# Side-chain changes in a minibinder against a bacterial serine/threonine protein phosphatase

The target is a bacterial serine/threonine protein phosphatase.

Target sequence: MRFLLGNHEEVFLKALAGEQGALPLFNRIGGRETALSYGISEADYQASDYNQLAAMLQQAVPRSHIEFLNRFEDLIVIGDYAFVHAGVRPGTPLVRQRTSDLRWIRNEFLEHDGPHEKHIVHGHTIAPKVEVEGYRIGLDTGAYMSGTLTAMGFEGDQRWILQT

Starting binder sequence: RSEFEKALLQQMQQAIQMFRKIMERRKNRKPTEIVVFFFEVEFKDEDGKFFVDIPFVFPFDDDDDDDDDEAEREFLDAIFELANIFFGAAFR

Computed backbone of the complex, before any changes:
Amino acid sequence: MRFLLGNHEEVFLKALAGEQGALPLFNRIGGRETALSYGISEADYQASDYNQLAAMLQQAVPRSHIEFLNRFEDLIVIGDYAFVHAGVRPGTPLVRQRTSDLRWIRNEFLEHDGPHEKHIVHGHTIAPKVEVEGYRIGLDTGAYMSGTLTAMGFEGDQRWILQT
Amino acid sequence: RSEFEKALLQQMQQAIQMFRKIMERRKNRKPTEIVVFFFEVEFKDEDGKFFVDIPFVFPFDDDDDDDDDEAEREFLDAIFELANIFFGAAFR
């Protein structure tokens, strides 16, 4: 079983690594709730600056959690398919894709009308139904909001869909 | 419990249900090579909401029902580890 690294997990790992600018973004995407869940008090969280918060997270977060997240991949290529969180920059080979595009791209990828190096299977941008396009497949049906989780199976050149 | 914790538990239940549907399909059909779904949890704060999306990719090896039992254990371990990461000690 393999995993693709998502937006929150990327920012969390960058914050733990002390990367410049990661902490402000971490705070905006649920970082407070994450910090509290590791036992950092509300008072300590509110009193900290970004350097102090990074240090508290580094001390509080178990190494096993970091090792688990570090096994997640940016891009998974199997056969004729590439599996990615958000998408790919059109016209760029898969081996040269920026991780920021793989995790965050939207309209430039979604609105592109042309072939990619592989058939691209992605999430990130929610749609009410599975989007099977000539060059991409969007599987994110917004299960949290819609109540519908969607899976796709790939059997040679055949595909099938399961929904909850 | 918090609304966030309830939402995470609901999404974990949906992911487990999906996994069980996948395994039931495999018992009655030729082996599936790849199955993908996106696990999603929503967070809210004062600045708005955001989504945490985690795609699962299952490259199934064919031919052995024992491999399916190992895949289920691996999946459940992963789901609980993800919950621990989002809730810290809450699921220990």

All structures and binding effects described here come from computation rather than measurement.

## E33->R and L82->I

In the starting design, the first parent, loop residue E33 hydrogen-bonds to the backbone of target F154 and G156, while L82 in helix 2 rests against target F68 and F72. The candidate ranks about level and is set aside. R33 bonds through its backbone to target E155 instead, and I82 keeps only F68, suggesting some tolerance at both positions.

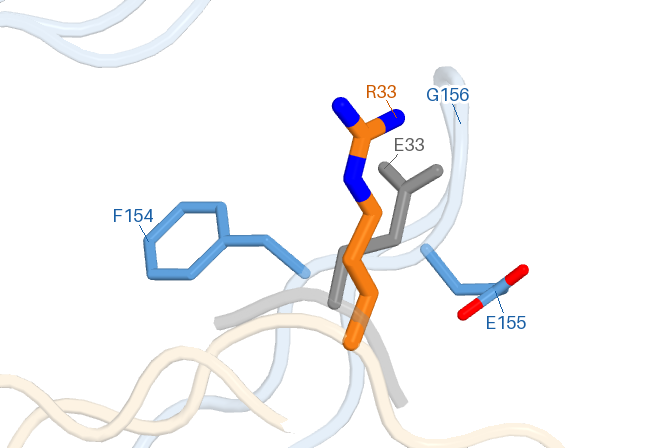
E33->R, with the old side chain gray, the new one orange, and target F154, E155 and G156 blue. Throughout, dashed lines are the polar contacts of just the one model drawn; the text follows the consensus of the predictions, so the two can differ.

## F37->H and L82->H

Histidine replaces both F37, which lies in strand 1 against target L149 and A151, and L82, beside target F68 and F72. Computed binding goes down. The complex cannot be modelled reliably, so the new contacts are unknown, but polar rings plausibly suit these hydrophobic patches poorly.

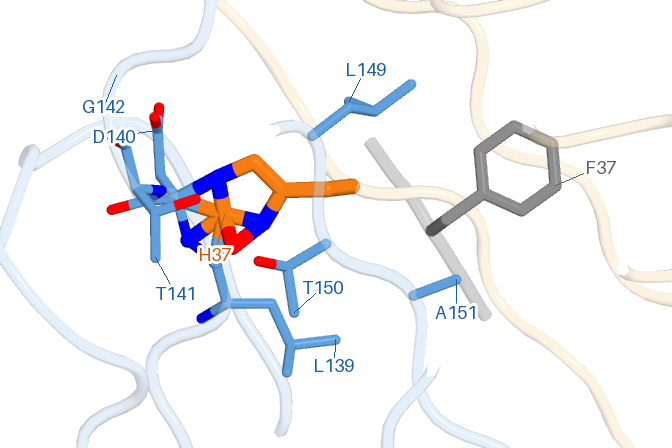
F37->H near target L139, L149 and A151.

## A15->D and P59->Q

A15 in helix 1 only grazes target L149, and P59 in strand 2 contacts target R2. Predicted binding is essentially unchanged, and the parent stays. D15 remains peripheral, while Q59 moves to target I78, perhaps an even exchange.

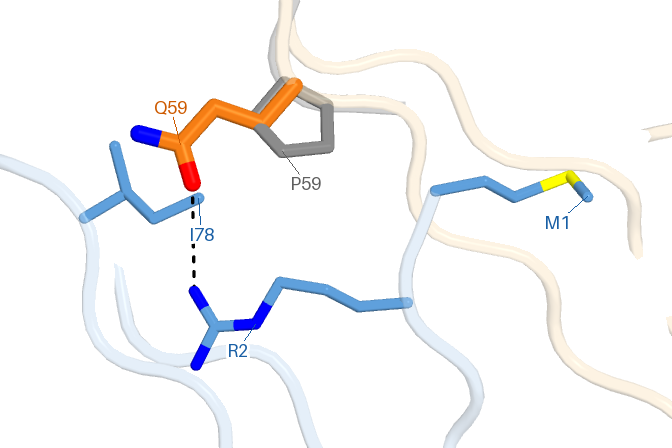
P59->Q with target M1, R2 and I78.

## I54->Y and F56->H

Within strand 2, I54 touches target E9 and F56 meets target F3. The pair is expected neither to help nor to hurt, and is not kept. Y54 stays on E9, while H56 turns toward target L4 and hydrogen-bonds to target H85, possibly offsetting its lost aromatic contact.

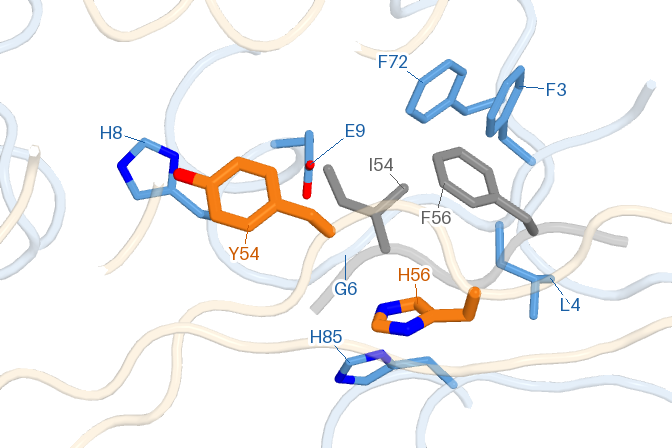
I54->Y and F56->H among target F3, L4, E9 and H85.

## V52->E and I85->P

V52 in strand 2 contacts target H8, and I85 in helix 2 nestles among target F12, H65, F68 and L69. This candidate ranks lower. E52 gains hydrogen bonds to the target backbone at N7 and H8 but approaches the like-charged target E9. P85 loses the four-residue cluster and may distort the helix, so either change could be responsible.

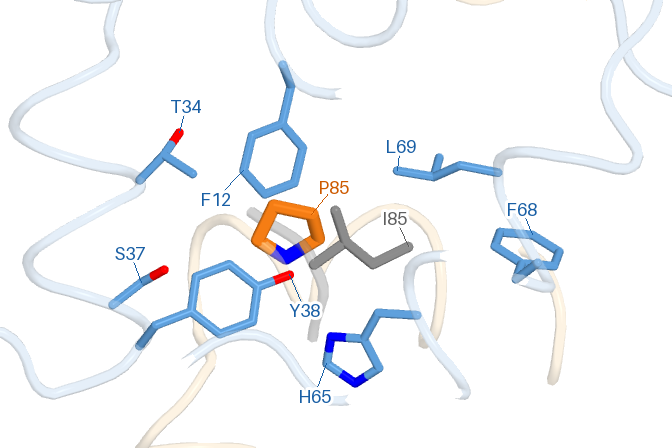
I85->P with target F12, Y38, H65, F68 and L69.

## E40->N and P55->Q

E40 in strand 1 contacts target G142, A143 and Y144, close to the acidic target D140. P55 in strand 2 pairs with the backbone of target L4. The candidate is predicted to bind more tightly and becomes the parent.

Neutral N40 lies against D140, probably relieving repulsion. Q55 keeps the L4 pairing and adds a hydrogen bond to target H85, and glutamine generally fits a strand better than proline. The two contributions cannot be separated.

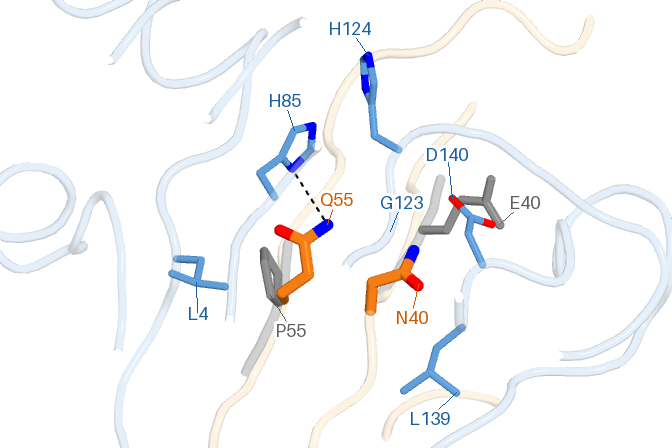
E40->N and P55->Q near target L4, H85 and D140, with the old binder overlaid on the new pose.

## Q14->L and F56->I

Q14 in helix 1 hydrogen-bonds to target G147 and T164 and touches target L149, while F56 covers target M1 and F3. Computed binding goes up, and both changes carry forward. L14 trades the hydrogen bonds for packing against target A143, G147 and T164, and I56 retains both partners. Leucine may be cheaper to bury, and β-branched isoleucine may steady the strand, though neither is tested alone.

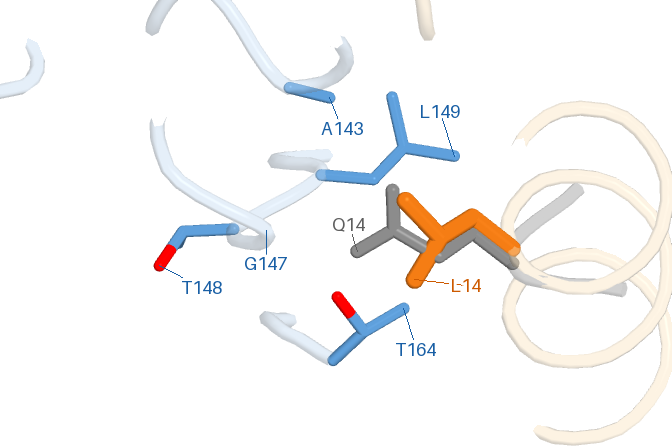
Q14->L beside target A143, G147, L149 and T164.

## R25->E, D45->F and D47->E

R25 in helix 1 leans on target W160, D45 in strand 1 sits near the acidic target E33, and loop residue D47 has no lasting partner. Ranking higher, this candidate becomes the parent. E25 keeps the W160 packing and adds a hydrogen bond, presumably with the indole NH. Neither F45 nor E47 steadily touches the target, so the gain may reflect that bond, the removal of a repulsive charge, or both.

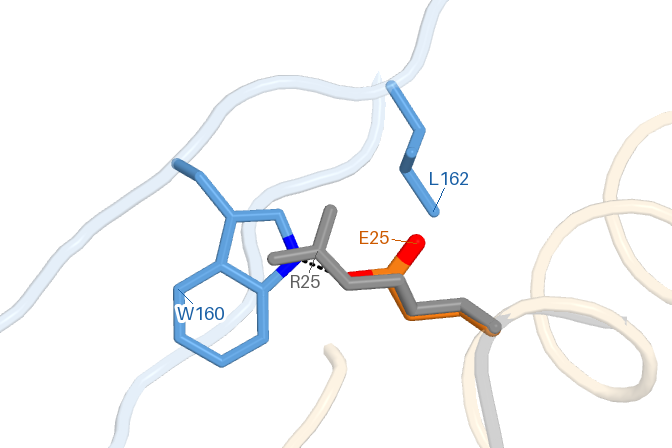
R25->E with target W160 and L162.

## V35->Q and E42->N

In strand 1, V35 contacts target E155 and W160, and E42 lies near the like charge of target D140. Computed binding goes down sharply. Q35 loses W160, and N42 settles against target Y144. Giving up a hydrophobic, strand-favoring valine may contribute, and removing the acid evidently does not compensate.

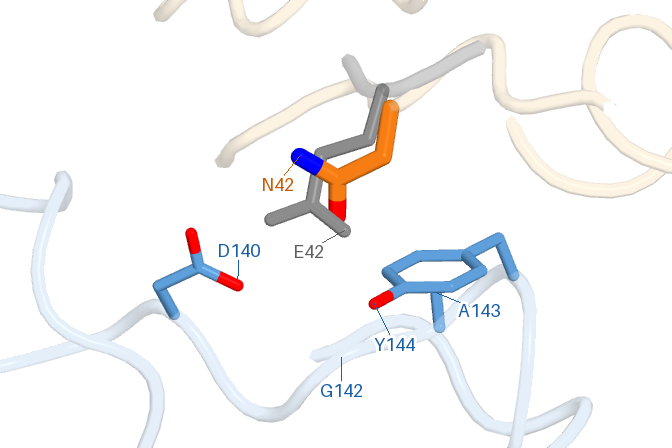
E42->N near target D140 and Y144.

## E42->N and I85->A

The same change beside target D140 now accompanies a shortening of I85, which fills the cluster around target F12 and F68. The candidate ranks far lower. N42 hydrogen-bonds to D140, but A85 no longer reaches either phenylalanine. Lost hydrophobic burial is a likely cost, although N42 may share the blame.

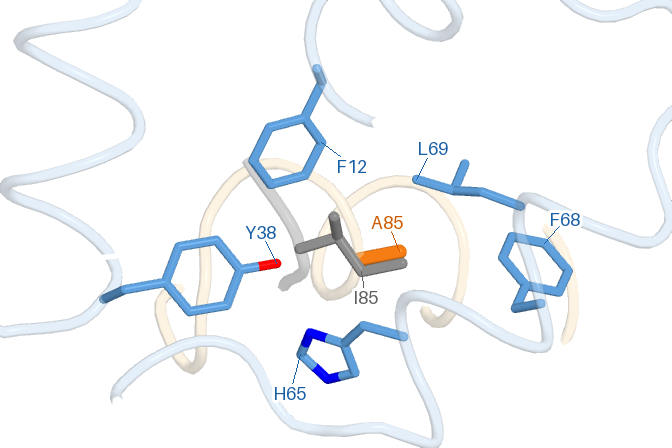
I85->A among target F12, H65, F68 and L69.

## E42->N and D53->S

E42 and the strand 2 residue D53 both lie near target D140, and D53 also makes backbone hydrogen bonds to target E9 and H85. Together the changes are expected to hurt. N42 again bonds to D140, but S53 only brushes its neighbors. The lost anchoring may outweigh any relief of repulsion.

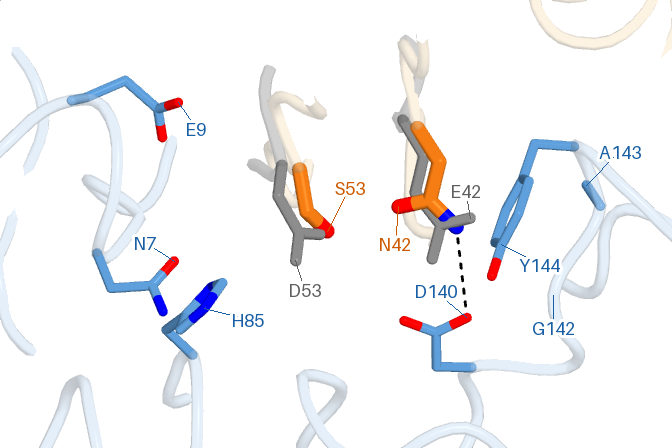
E42->N and D53->S with target E9, H85 and D140.

## P59->E and I85->A

In this parent, P59 rests on target I78, and I85 spans target F12, H65, F68 and L69. The candidate is predicted to bind more weakly. E59 keeps I78, whereas A85 retains only a backbone hydrogen bond to target Y38, again suggesting that alanine is too small here.

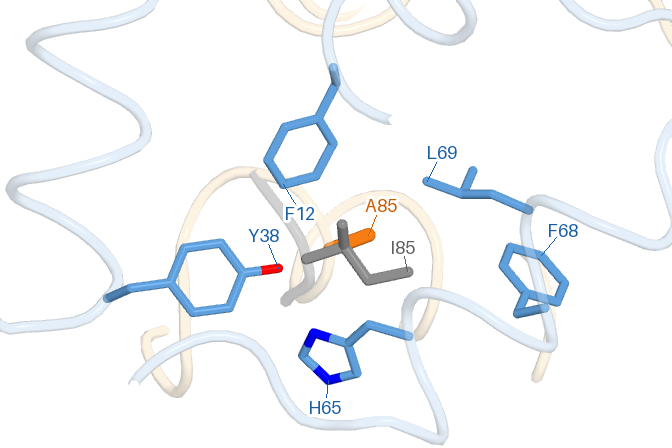
I85->A with target F12, Y38 and F68.

## Q11->V and P59->E

Q11 in helix 1 touches target Y144, and P59 touches target I78. The result ranks lower than the parent. Both contacts persist, and E59 even adds a salt bridge to target R2, so the local contacts do not explain the drop. Binder T32 and E33 do lose backbone hydrogen bonds to target E155, which may matter.

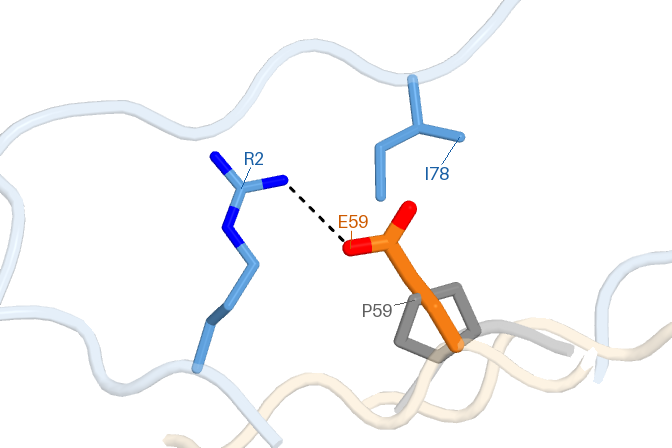
P59->E beside target R2 and I78.

## A15->M, R29->A and F86->M

A15 skims target L149. Loop residue R29 forms a salt bridge with target E155, hydrogen-bonds to target Q158 and lies on target W160. F86 in helix 2 contacts target E9, F12 and L69.

With all three replaced, computed binding goes down. M15 adds little, A29 loses all steady contact, and M86 packs against F12 alone. The losses at positions 29 and 86 are the likeliest causes.

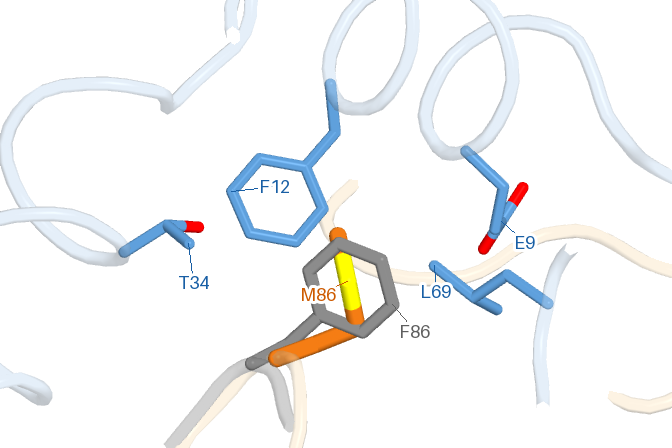
F86->M with target E9, F12, T34 and L69.

## E47->R and F75->Y

E47 has no stable target partner, and F75 in helix 2 meets target M1. The ranking hardly moves, so the parent is retained. R47 is likewise unengaged and Y75 preserves the M1 contact, which probably explains the tolerance.

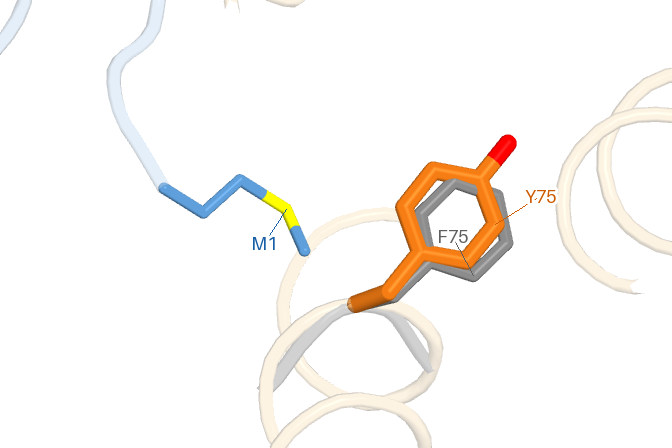
F75->Y next to target M1.

## The final design and what the predictions favor

The best design carries Q14->L, R25->E, E40->N, D45->F, D47->E, P55->Q and F56->I. It ranks far higher than the start, and its interface is modelled with confidence.

Final binder sequence: RSEFEKALLQQMQLAIQMFRKIMEERKNRKPTEIVVFFFNVEFKFEEGKFFVDIQIVFPFDDDDDDDDDEAEREFLDAIFELANIFFGAAFR

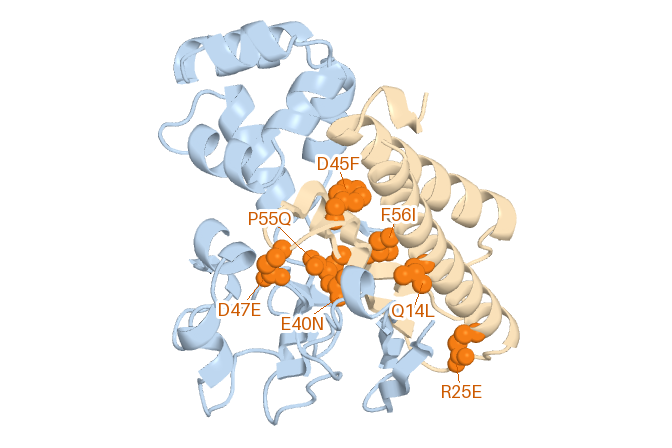
The final complex, with the target pale blue, the binder pale orange, and side chains that differ from the start as orange spheres.

The predictions favor two binder strands paired with the target backbone: V36 and F38 with target F154 and M152, and Q55 and V57 with target L4 and R2. Hydrophobic helix faces flank them, with L14 and M18 against the target's C-terminal region, and bulky L82, I85 and F86 on the patch around target F12, F68 and L69.

Favored polar residues have specific partners: neutral N40 by target D140, Q55 by target H85, E25 by target W160, and basic R29 by target E155. Because the changes come in groups, each individual preference is an inference.

The predictions argue against alanine or proline at binder position 85, polar replacements for V35 or F37, glutamate at 59, and trimming R29, D53 or F86. Removing an acid near target D140 is not always favored, since every candidate containing E42->N ranks lower.